# Tuning a nanobody against a bacterial nucleotidyltransferase

The target is a bacterial nucleotidyltransferase, possibly one domain of a larger protein. Its site combines helices rich in arginine and lysine with aromatic side chains and several acidic strand residues.

Target sequence: MLDRKRLAEITAQGPRPVFATISGAHLYGFASADSDVDLRGAFLLPAEEMLSIDPPKETIAIEENTDIELDWVAHDLRKFARMMVSHNGYVMEQLFSPLVVVTTPLHEQLIEVGKGCLTRPMVRHYLGFARGRRKRLEEPDATVKHLLYAYRVYLSGIHLMQTGALESNLAALNEAYPLPEVAELIARKRDGAEHMQLRDGDLEVHRKHLDRMEAQLHTAHAESSLPEEPKTAAQLNDLVVGARFES

Starting nanobody (VHH): QVQLVESGGGLVQPGGSLRLSCAASGSISDKFVSGWYRQAPGKQRELVAHILTDGITKYADSVKGRFTISRDNAKNTVYLQMNSLKPEDTAVYYCNEDEGYREGGEIVVNEDGESWGQGTQVTVSS

Computed backbone of the complex, before any changes:
């Protein structure tokens, strides 16, 4: 496992990051010894580049494939913020990840403003990606990892709708929404090879649980007290504009 | 959802080339993943290539070095240049635009944000 200093070195190969955090199985709480490292975050390009008639790419990706696979995917702050106000669970999970590799004072400001960007329509993110994960389970080479991803997405969505808090760690979610079969799957994934196969009998039981969780997500959405629009969109815009001109 | 229209399919001899186009009816600037898939008779649909909005590409092993995916963001069009075509490349080719992201060595897609074209036939016949 690469340490945080080595992870930070890959982010230095591109524009200077506002923040970089770890996502994927490490964040979700079921990484094994050979799991990939998914670095995610934001960077801040100069104003003159962003205002040019041929503006640069707003997204970068840099891969490093040594003894583990590592990729750094980041967005310019304007794109990142646009996604923050567009009900996007992907960037919100990156922003709130506790697995911090690079941080700045602007990162702390984004976290505070981001709390007001959690919204009721974010349910669409969790439903759509959960359904995508379930479609993957029907392929003949489906693994325990694929099943854990499906559980994680449903439970994160349910928790967000019910409590207004964004939790991405499946073990923590399983404490709030206990299911012994999920705890067993996490243990198998942590102890086993990255691509452990599913048994057919296991999948039938899990399909019933996932069906129930989808129904729970619909109910949680209907009862949610989260706002329909970001409360802090104007503050976010001011933060992004201000940061751009201070750089 | 955007509408996608494939074009450029046809009949070609082995060793020949074709260029497939996928035109989108609306903006695709926010989508992370554009892809080409193919389905041969009696087989399941398989990934051929995908491209992210920043130009990063991935290819199936069977087409590496022969096929090139590219994107023209100004025209909302994704291309598949197919060179050195083989009879095994015969299939219906579908383009796809999807909300998605890269995670754990895979592309993860939002099932509810997926758009597909109707397909274009490519036939490689000796």
């Amino acid at each position: 496992m690469l340490d945080r200093k080595r992870l930070a070195e890959i982010t230095a190969q591109g524009p200077r990051p506002v923040f970089a955090t770890i996502s994927g199985a490490h964040l979700y709480g079921f990484a094994s010894a050979d799991s990939d490292v998914d670095l995610r975050g934001a960077f801040l390009l100069p104003a003159e580049e962003m205002l040019s008639i041929d503006p640069p790419k707003e997204t970068i990706a840099i891969e490093e494939n040594t003894d583990i696979e590592l990729d750094w995917v980041a967005h310019d702050l304007r794109k990142f913020a646009r996604m923050m106000v567009s009900h996007n669970g992907y960037v919100m999970e990156q922003l709130f990840s506790p697995l911090v590799v690079v941080t700045t004072p602007l990162h702390e400001q984004l976290i505070e403003v981001g709390k007001g960007c959690l919204t009721r329509p974010m349910v669409r993110h969790y439903l759509g990606f959960a359904r995508g994960r379930r479609k993957r389970l029907e392929e003949p080479d489906a693994t325990v990892k694929h099943l854990l991803y499906a559980y994680r997405v449903y439970l994160s969505g349910i928790h967000l709708m019910q409590t207004g808090a964004l939790e991405s760690n499946l073990a923590a979610l399983n404490e709030a929404y206990p299911l012994p079969e999920v705890a067993e799957l996490i243990a198998r994934k942590r102890d086993g090879a990255e691509h452990m196969q599913l048994r057919d009998g296991d999948l039938e039981v899990h399909r019933k649980h996932l069906d129930r969780m989808e129904a729970q997500l619909h109910t949680a959405h209907a009862e949610s007290s989260l706002p329909e629009e970001p409360k802090t969109a104007a503050q976010l815009n001011d933060l992004v504009v201000g940061a751009r001109f201070e750089s | 959802q955007v509408q996608l229209v494939e074009s450029g399919g046809g009949l070609v001899q082995p060793g020949g080339s074709l260029r497939l186009s996928c035109a989108a009816s609306g903006s695709i600037s926010d989508k992370f993943v554009s892809g080409w898939y193919r389905q041969a008779p009696g087989k399941q649909r398989e990934l051929v290539a995908h491209i992210l909005t920043d130009g990063i590409t991935k290819y199936a092993d069977s087409v590496k070095g022969r096929f090139t995916i590219s994107r023209d963001n100004a025209k909302n069009t994704v291309y598949l240049q197919m060179n050195s075509l083989k009879p095994e490349d015969t299939a219906v080719y579908y383009c796809n635009e999807d909300e998605g992201y890269r995670e754990g060595g895979e592309i993860v897609v939002n099932e509810d944000g997926e758009s597909w074209g109707q397909g274009t036939q490519v036939t490689v016949s000796s």

Every structure and outcome here is computed, not measured. Numbering is sequential along each chain rather than by antibody convention, and residues belong to the binder unless marked as the target's. Each candidate is built on and compared with the current lead, initially the starting nanobody.

## 1. D112E

Is D112E harmful or helpful to the complex?

Prediction: Neither; roughly neutral. The longer CDR3 side chain keeps its salt bridge to target Arg131 and now also leans on target Leu127. Either acid appears to reach the arginine. Asp112 stays.

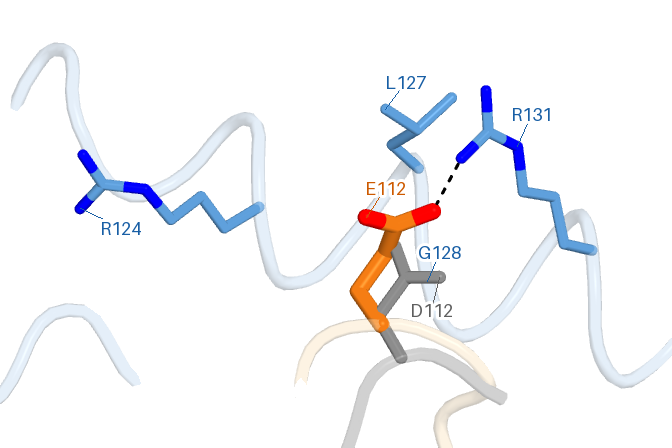
D112E beside target Leu127, Gly128 and Arg131, with the old side chain gray, the new one orange and target residues blue. Dashes in these pictures mark polar contacts in a single prediction; the text follows the consensus of the predictions, so the two can differ.

## 2. V108T and N110P

Were the binder to carry V108T and N110P, how would it fare?

Prediction: Likely far worse. Val108 and Asn110, both in CDR3, originally rest against target Phe129, but this candidate cannot be placed reliably. Proline may distort the loop, though neither swap is isolated. Both are dropped.

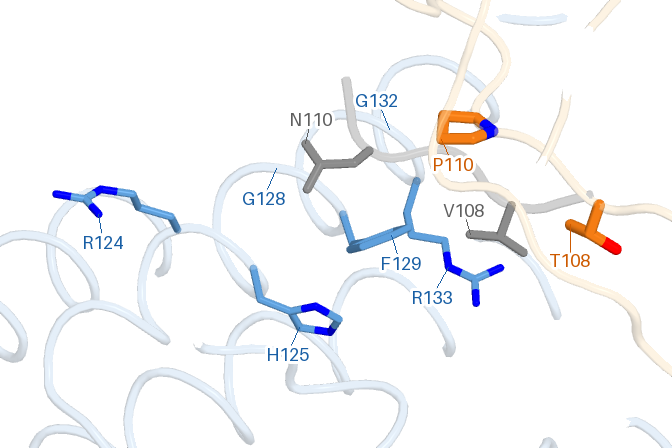
V108T and N110P, overlaid on the earlier pose, near target Gly128, Phe129 and Arg133.

## 3. Y101F and V108I

What is the call on Y101F with V108I: keep, cut or indifferent?

Prediction: Indifferent; binding is flat. In CDR3, Phe101 meets target Tyr90 and Phe129 as tyrosine did, suggesting the hydroxyl is dispensable. Ile108 trades target Arg133 for target Tyr149. Glu103 gains hydrogen bonds, but it and Glu106 lose salt bridges. The lead is unchanged.

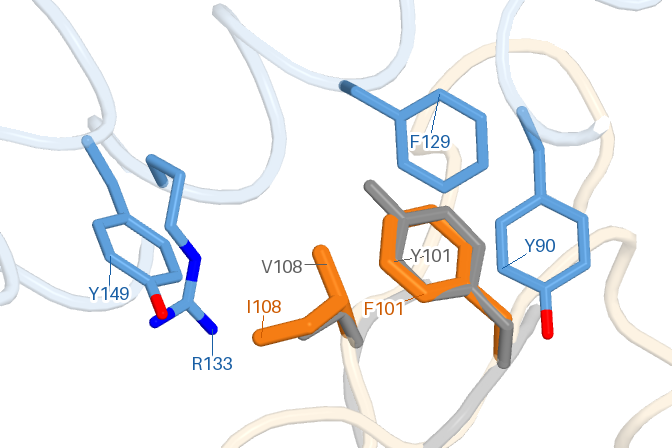
Y101F and V108I among target Tyr90, Phe129, Arg133 and Tyr149.

## 4. T53D

Is the T53D candidate a stronger binder than the current lead?

Prediction: Yes, stronger. Thr53 in CDR2 only grazes target Lys79. Aspartate forms a salt bridge with it and nestles against target Thr59, while Phe32 picks up target Met83. The new charge pair probably explains the gain, and this candidate becomes the lead.

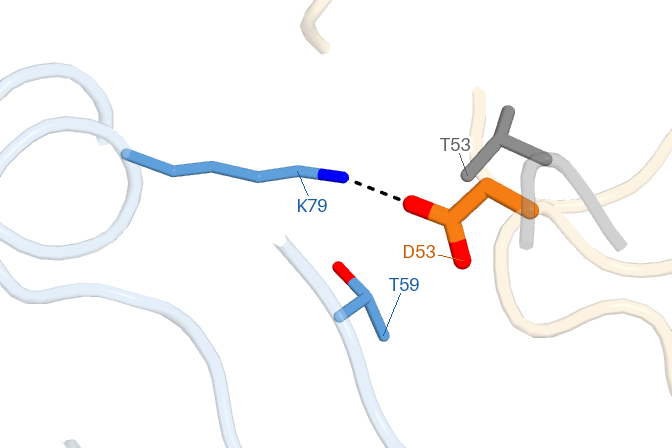
T53D with target Thr59 and Lys79.

## 5. D53T and E111W

Would D53T with E111W change how the binder holds the target?

Prediction: Yes, it would bind more weakly. Restoring Thr53 removes the salt bridge to target Lys79. In CDR3, Trp111 keeps the backbone hydrogen bond to target Gly128 but can only lie against target Lys135, where glutamate paired with its charge. Both losses may matter, and neither swap is kept.

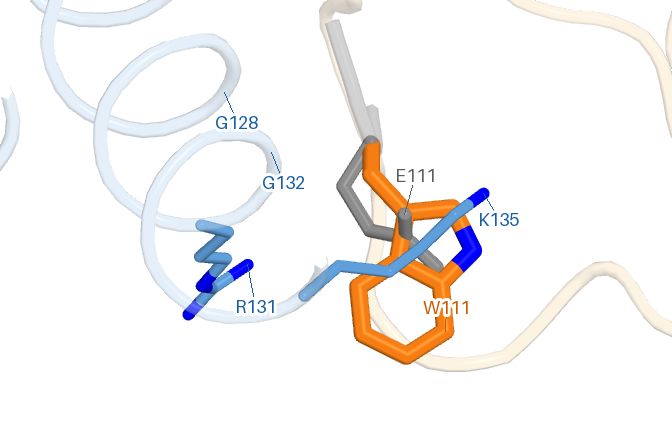
E111W near target Gly128, Arg131 and Lys135.

## 6. G104D and E111W

True or false: G104D with E111W would outperform the current lead.

Prediction: False; it would underperform. Gly104 in CDR3 hydrogen-bonds through its backbone to target Asp38 and Lys145. Asp104 loses the lysine and gains bonds to target Ala25 and Tyr149, but brings negative charge close to target Asp38. Trp111 again forfeits its salt bridge. Either could be responsible; both are discarded.

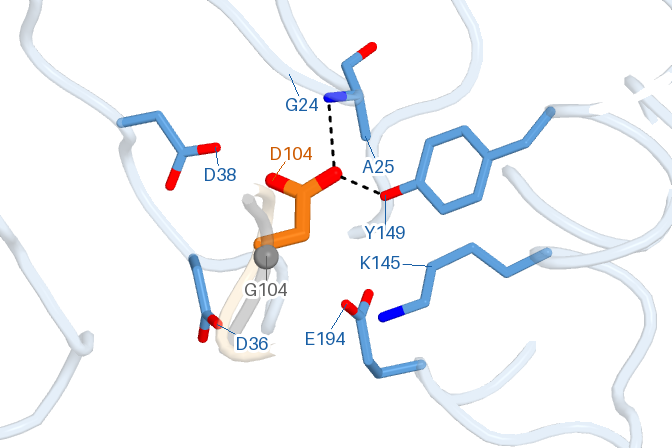
G104D among target Ala25, Asp38, Lys145 and Tyr149.

## 7. G100I and V108E

Do G100I and V108E together help or harm the complex?

Prediction: Very harmful. No dependable bound arrangement emerges. Isoleucine adds bulk where CDR3's Gly100 skims target Phe129, and glutamate puts a charge where Val108 covers that ring. Either might unsettle the loop, and the lead stands.

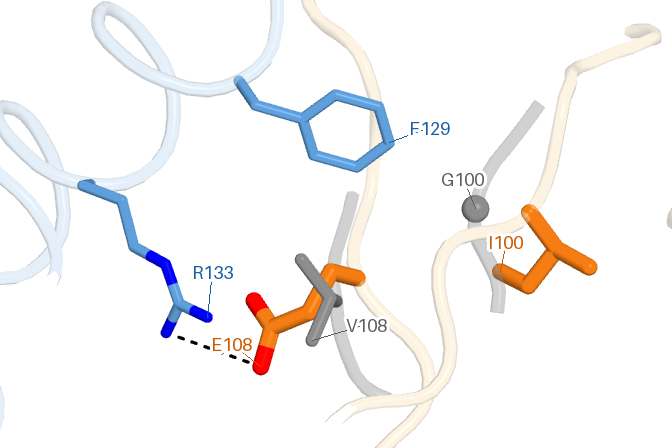
G100I and V108E near target Phe129 and Arg133.

## 8. G100L and N110D

How would a binder carrying G100L and N110D compare with the current lead?

Prediction: Likely much worse, again without a trustworthy placement. Leucine replaces a flexible glycine, while aspartate introduces charge where Asn110 lies against target Gly128 and Phe129. Their effects cannot be separated, and neither carries forward.

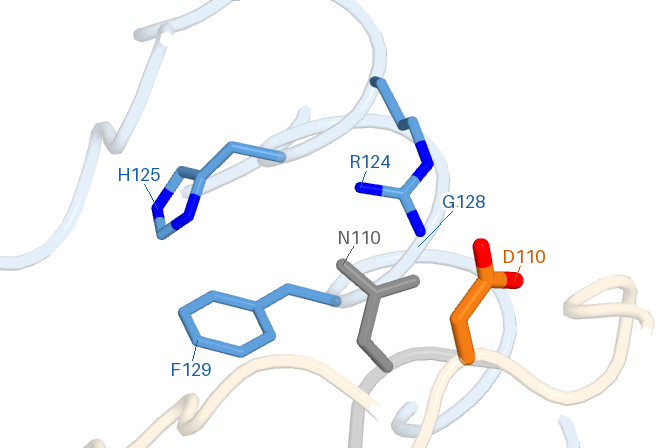
N110D near target His125, Gly128 and Phe129.

## 9. D54N and G105N

Keep, cut or indifferent on D54N with G105N?

Prediction: Cut; binding worsens sharply. In CDR2, Asn54 gives up aspartate's contacts with target Thr59 and Ala61. In CDR3, Asn105 loses glycine's backbone hydrogen bond to target Asp36. Other contacts fade too, suggesting a wider shift that either swap could cause.

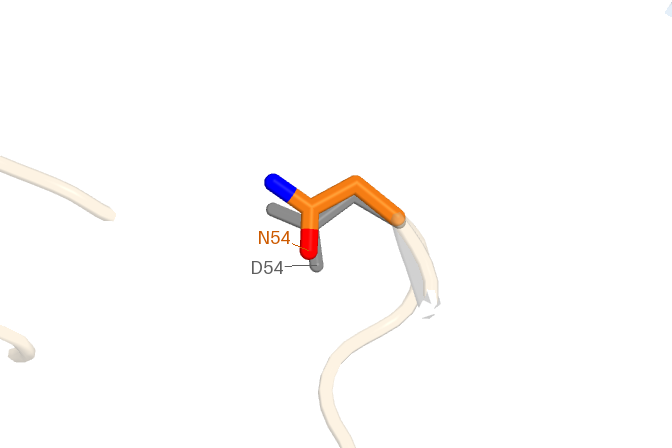
D54N, with the old binder overlaid on the new pose and no target residue near enough to draw.

## 10. Y101F and V108T

Does the candidate with Y101F and V108T bind more strongly than the current lead?

Prediction: No, equivalently. Phe101 retains its aromatic partners, and Thr108, shaped like valine, still meets target Phe129 and Arg133. The lead stays. This tolerance for threonine makes N110P the likelier cause of candidate 2's decline.

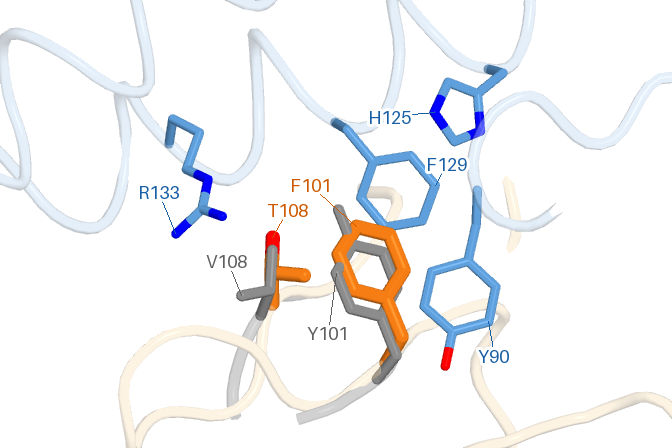
Y101F and V108T with target Tyr90, Phe129 and Arg133.

## 11. G100I and D112E

Would G100I with D112E leave the binder binding any differently?

Prediction: Yes, more weakly. Ile100 finds no lasting partner, Glu112 still pairs with target Arg131, and Glu106 loses its salt bridge to target Arg136. Since D112E alone was neutral on the starting design, suspicion falls on isoleucine. Both are rejected.

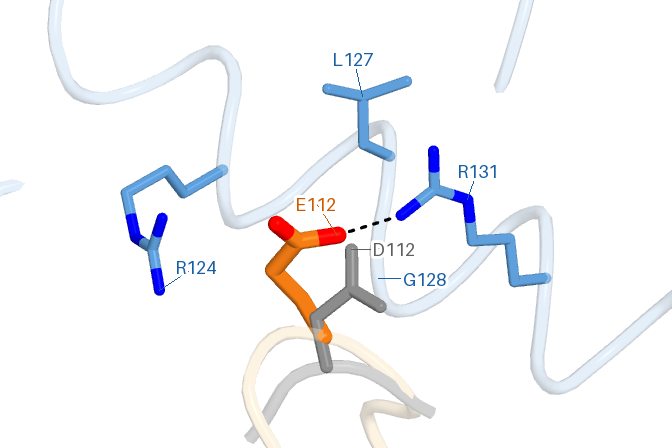
D112E beside target Arg124, Gly128 and Arg131.

## 12. V108A

True or false: V108A would outperform the current lead.

Prediction: False; the two would tie. Alanine no longer reaches target Arg133 but still touches target Phe129, so valine's extra bulk seems to contribute little. Val108 remains.

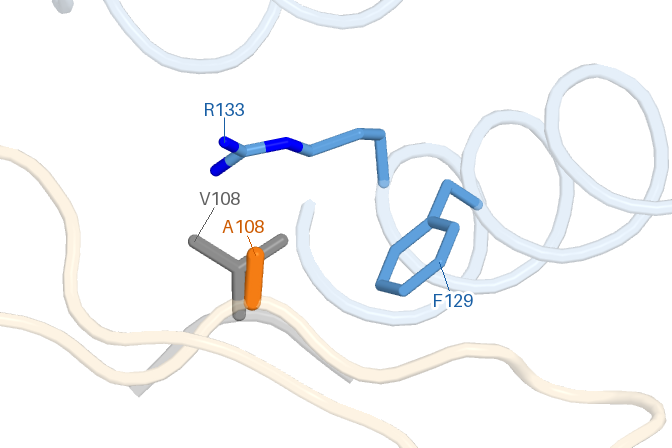
V108A with target Phe129 and Arg133.

## 13. G100V

Is G100V helpful or harmful at this interface?

Prediction: Harmful. Valine merely brushes target Phe129, as glycine does, while Phe32, Asp53 and Asp54 lose contacts. Alongside the isoleucine and leucine candidates, this suggests that CDR3 needs glycine's small size or backbone freedom here. Gly100 stays.

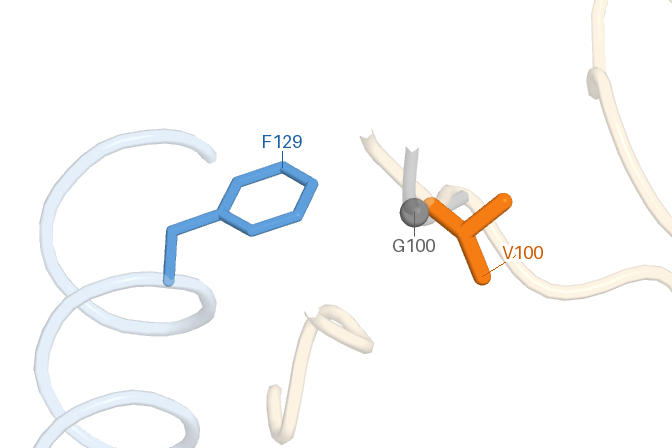
G100V beside target Phe129.

## 14. E106N

Were the binder to carry E106N, how would it fare?

Prediction: Likely on par with the current lead. Asparagine at this CDR3 position loses the salt bridge to target Arg136 and the hydrogen bond to target His146, and neighboring contacts slip too. The contacts do not explain the tie. Glu106 is retained.

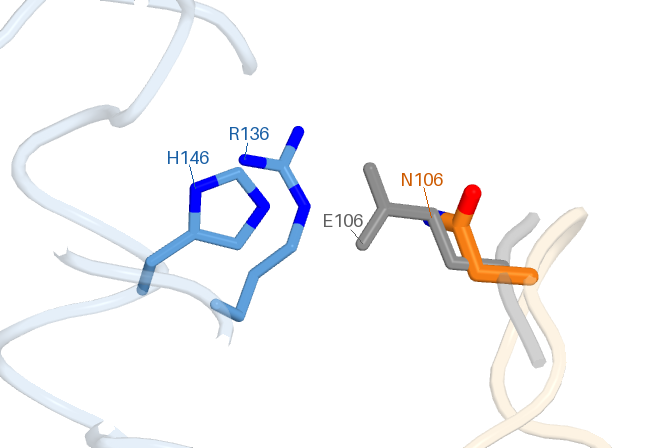
E106N with target Arg136 and His146.

## 15. K31N and Y101F

What is the call on K31N with Y101F?

Prediction: Keep; binding improves. Lys31 in CDR1 has no consistent partner, whereas Asn31 settles against target Met83 and Tyr90 and hydrogen-bonds to target Asn88. Asp30 gains contacts as Phe32 loses some, and Phe101 keeps its aromatic neighbors. K31N is the likelier contributor, given Y101F's earlier ties, but it is never tried alone. Both enter the lead.

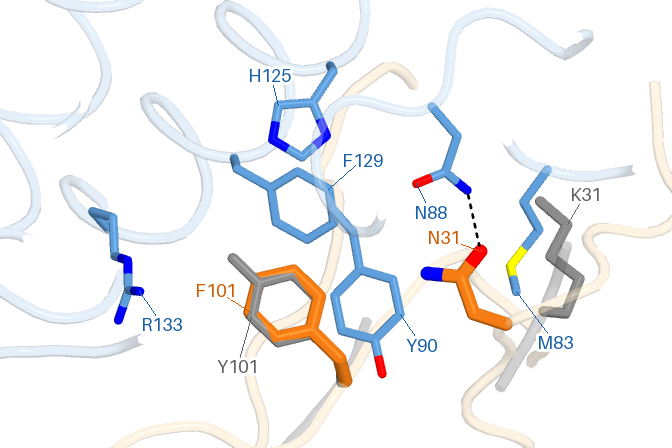
K31N and Y101F among target Met83, Asn88, Tyr90 and Phe129.

## 16. I56Y and D98S

Is the candidate with I56Y and D98S a stronger binder than the current lead?

Prediction: Yes, stronger. In CDR2, Tyr56 exchanges isoleucine's contact with target Ala61 for a faint one with target Glu63. Position 98 in CDR3 holds no stable target contact before or after. Arg102 newly meets target Val73, but the contacts do not clearly explain the gain or credit either swap. Both are kept.

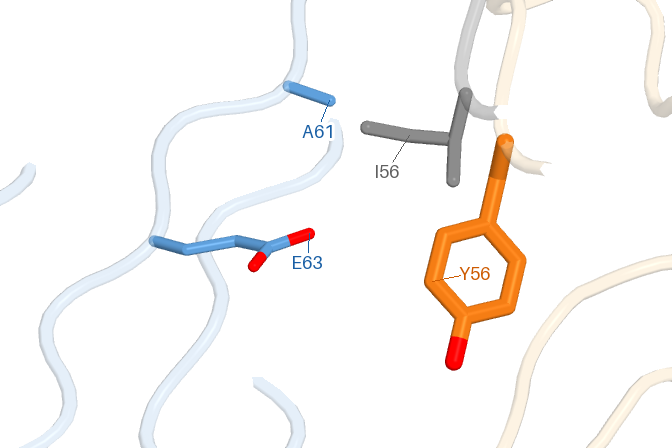
I56Y near target Ala61 and Glu63.

## The resulting design

Candidate 16 is the best overall, carrying K31N, T53D, I56Y, D98S and Y101F. It is predicted to bind far better than the start, with a confidently modelled interface.

Final sequence: QVQLVESGGGLVQPGGSLRLSCAASGSISDNFVSGWYRQAPGKQRELVAHILDDGYTKYADSVKGRFTISRDNAKNTVYLQMNSLKPEDTAVYYCNESEGFREGGEIVVNEDGESWGQGTQVTVSS

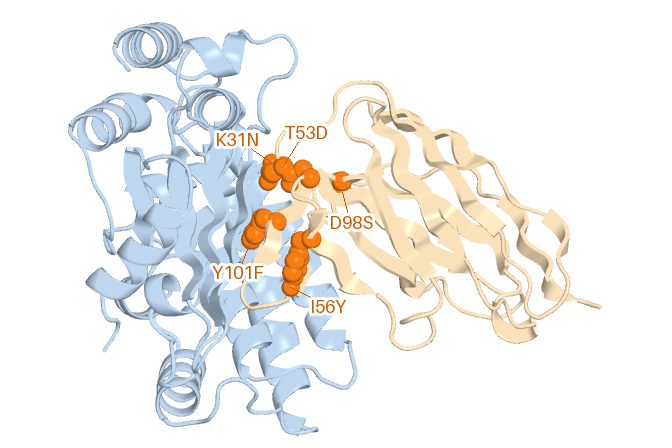
The final complex, with the target pale blue, the binder pale orange and side chains that differ from the start as orange spheres.

## What does this target want from a binder?

The predictions favor acids facing its basic helices: Asp30 for target Arg82, Asp53 for target Lys79, Glu103 for target Arg133, Glu111 for target Lys135, and either acid at 112 for target Arg131. Only Asp53 shows a gain in isolation, and Glu106's charge appears optional. Arg102 supplies the opposite charge for target Glu63 and Asp71.

They also favor an aromatic ring at 101 against target Tyr90 and Phe129, and probably a neutral polar side chain at 31 near target Asn88. Position 108 tolerates alanine, valine, threonine or isoleucine.

The clearest thing to avoid is a branched side chain in place of Gly100. Paired swaps argue more tentatively for preserving Asp54, Gly104, Gly105 and Asn110, and against glutamate at 108 or tryptophan at 111.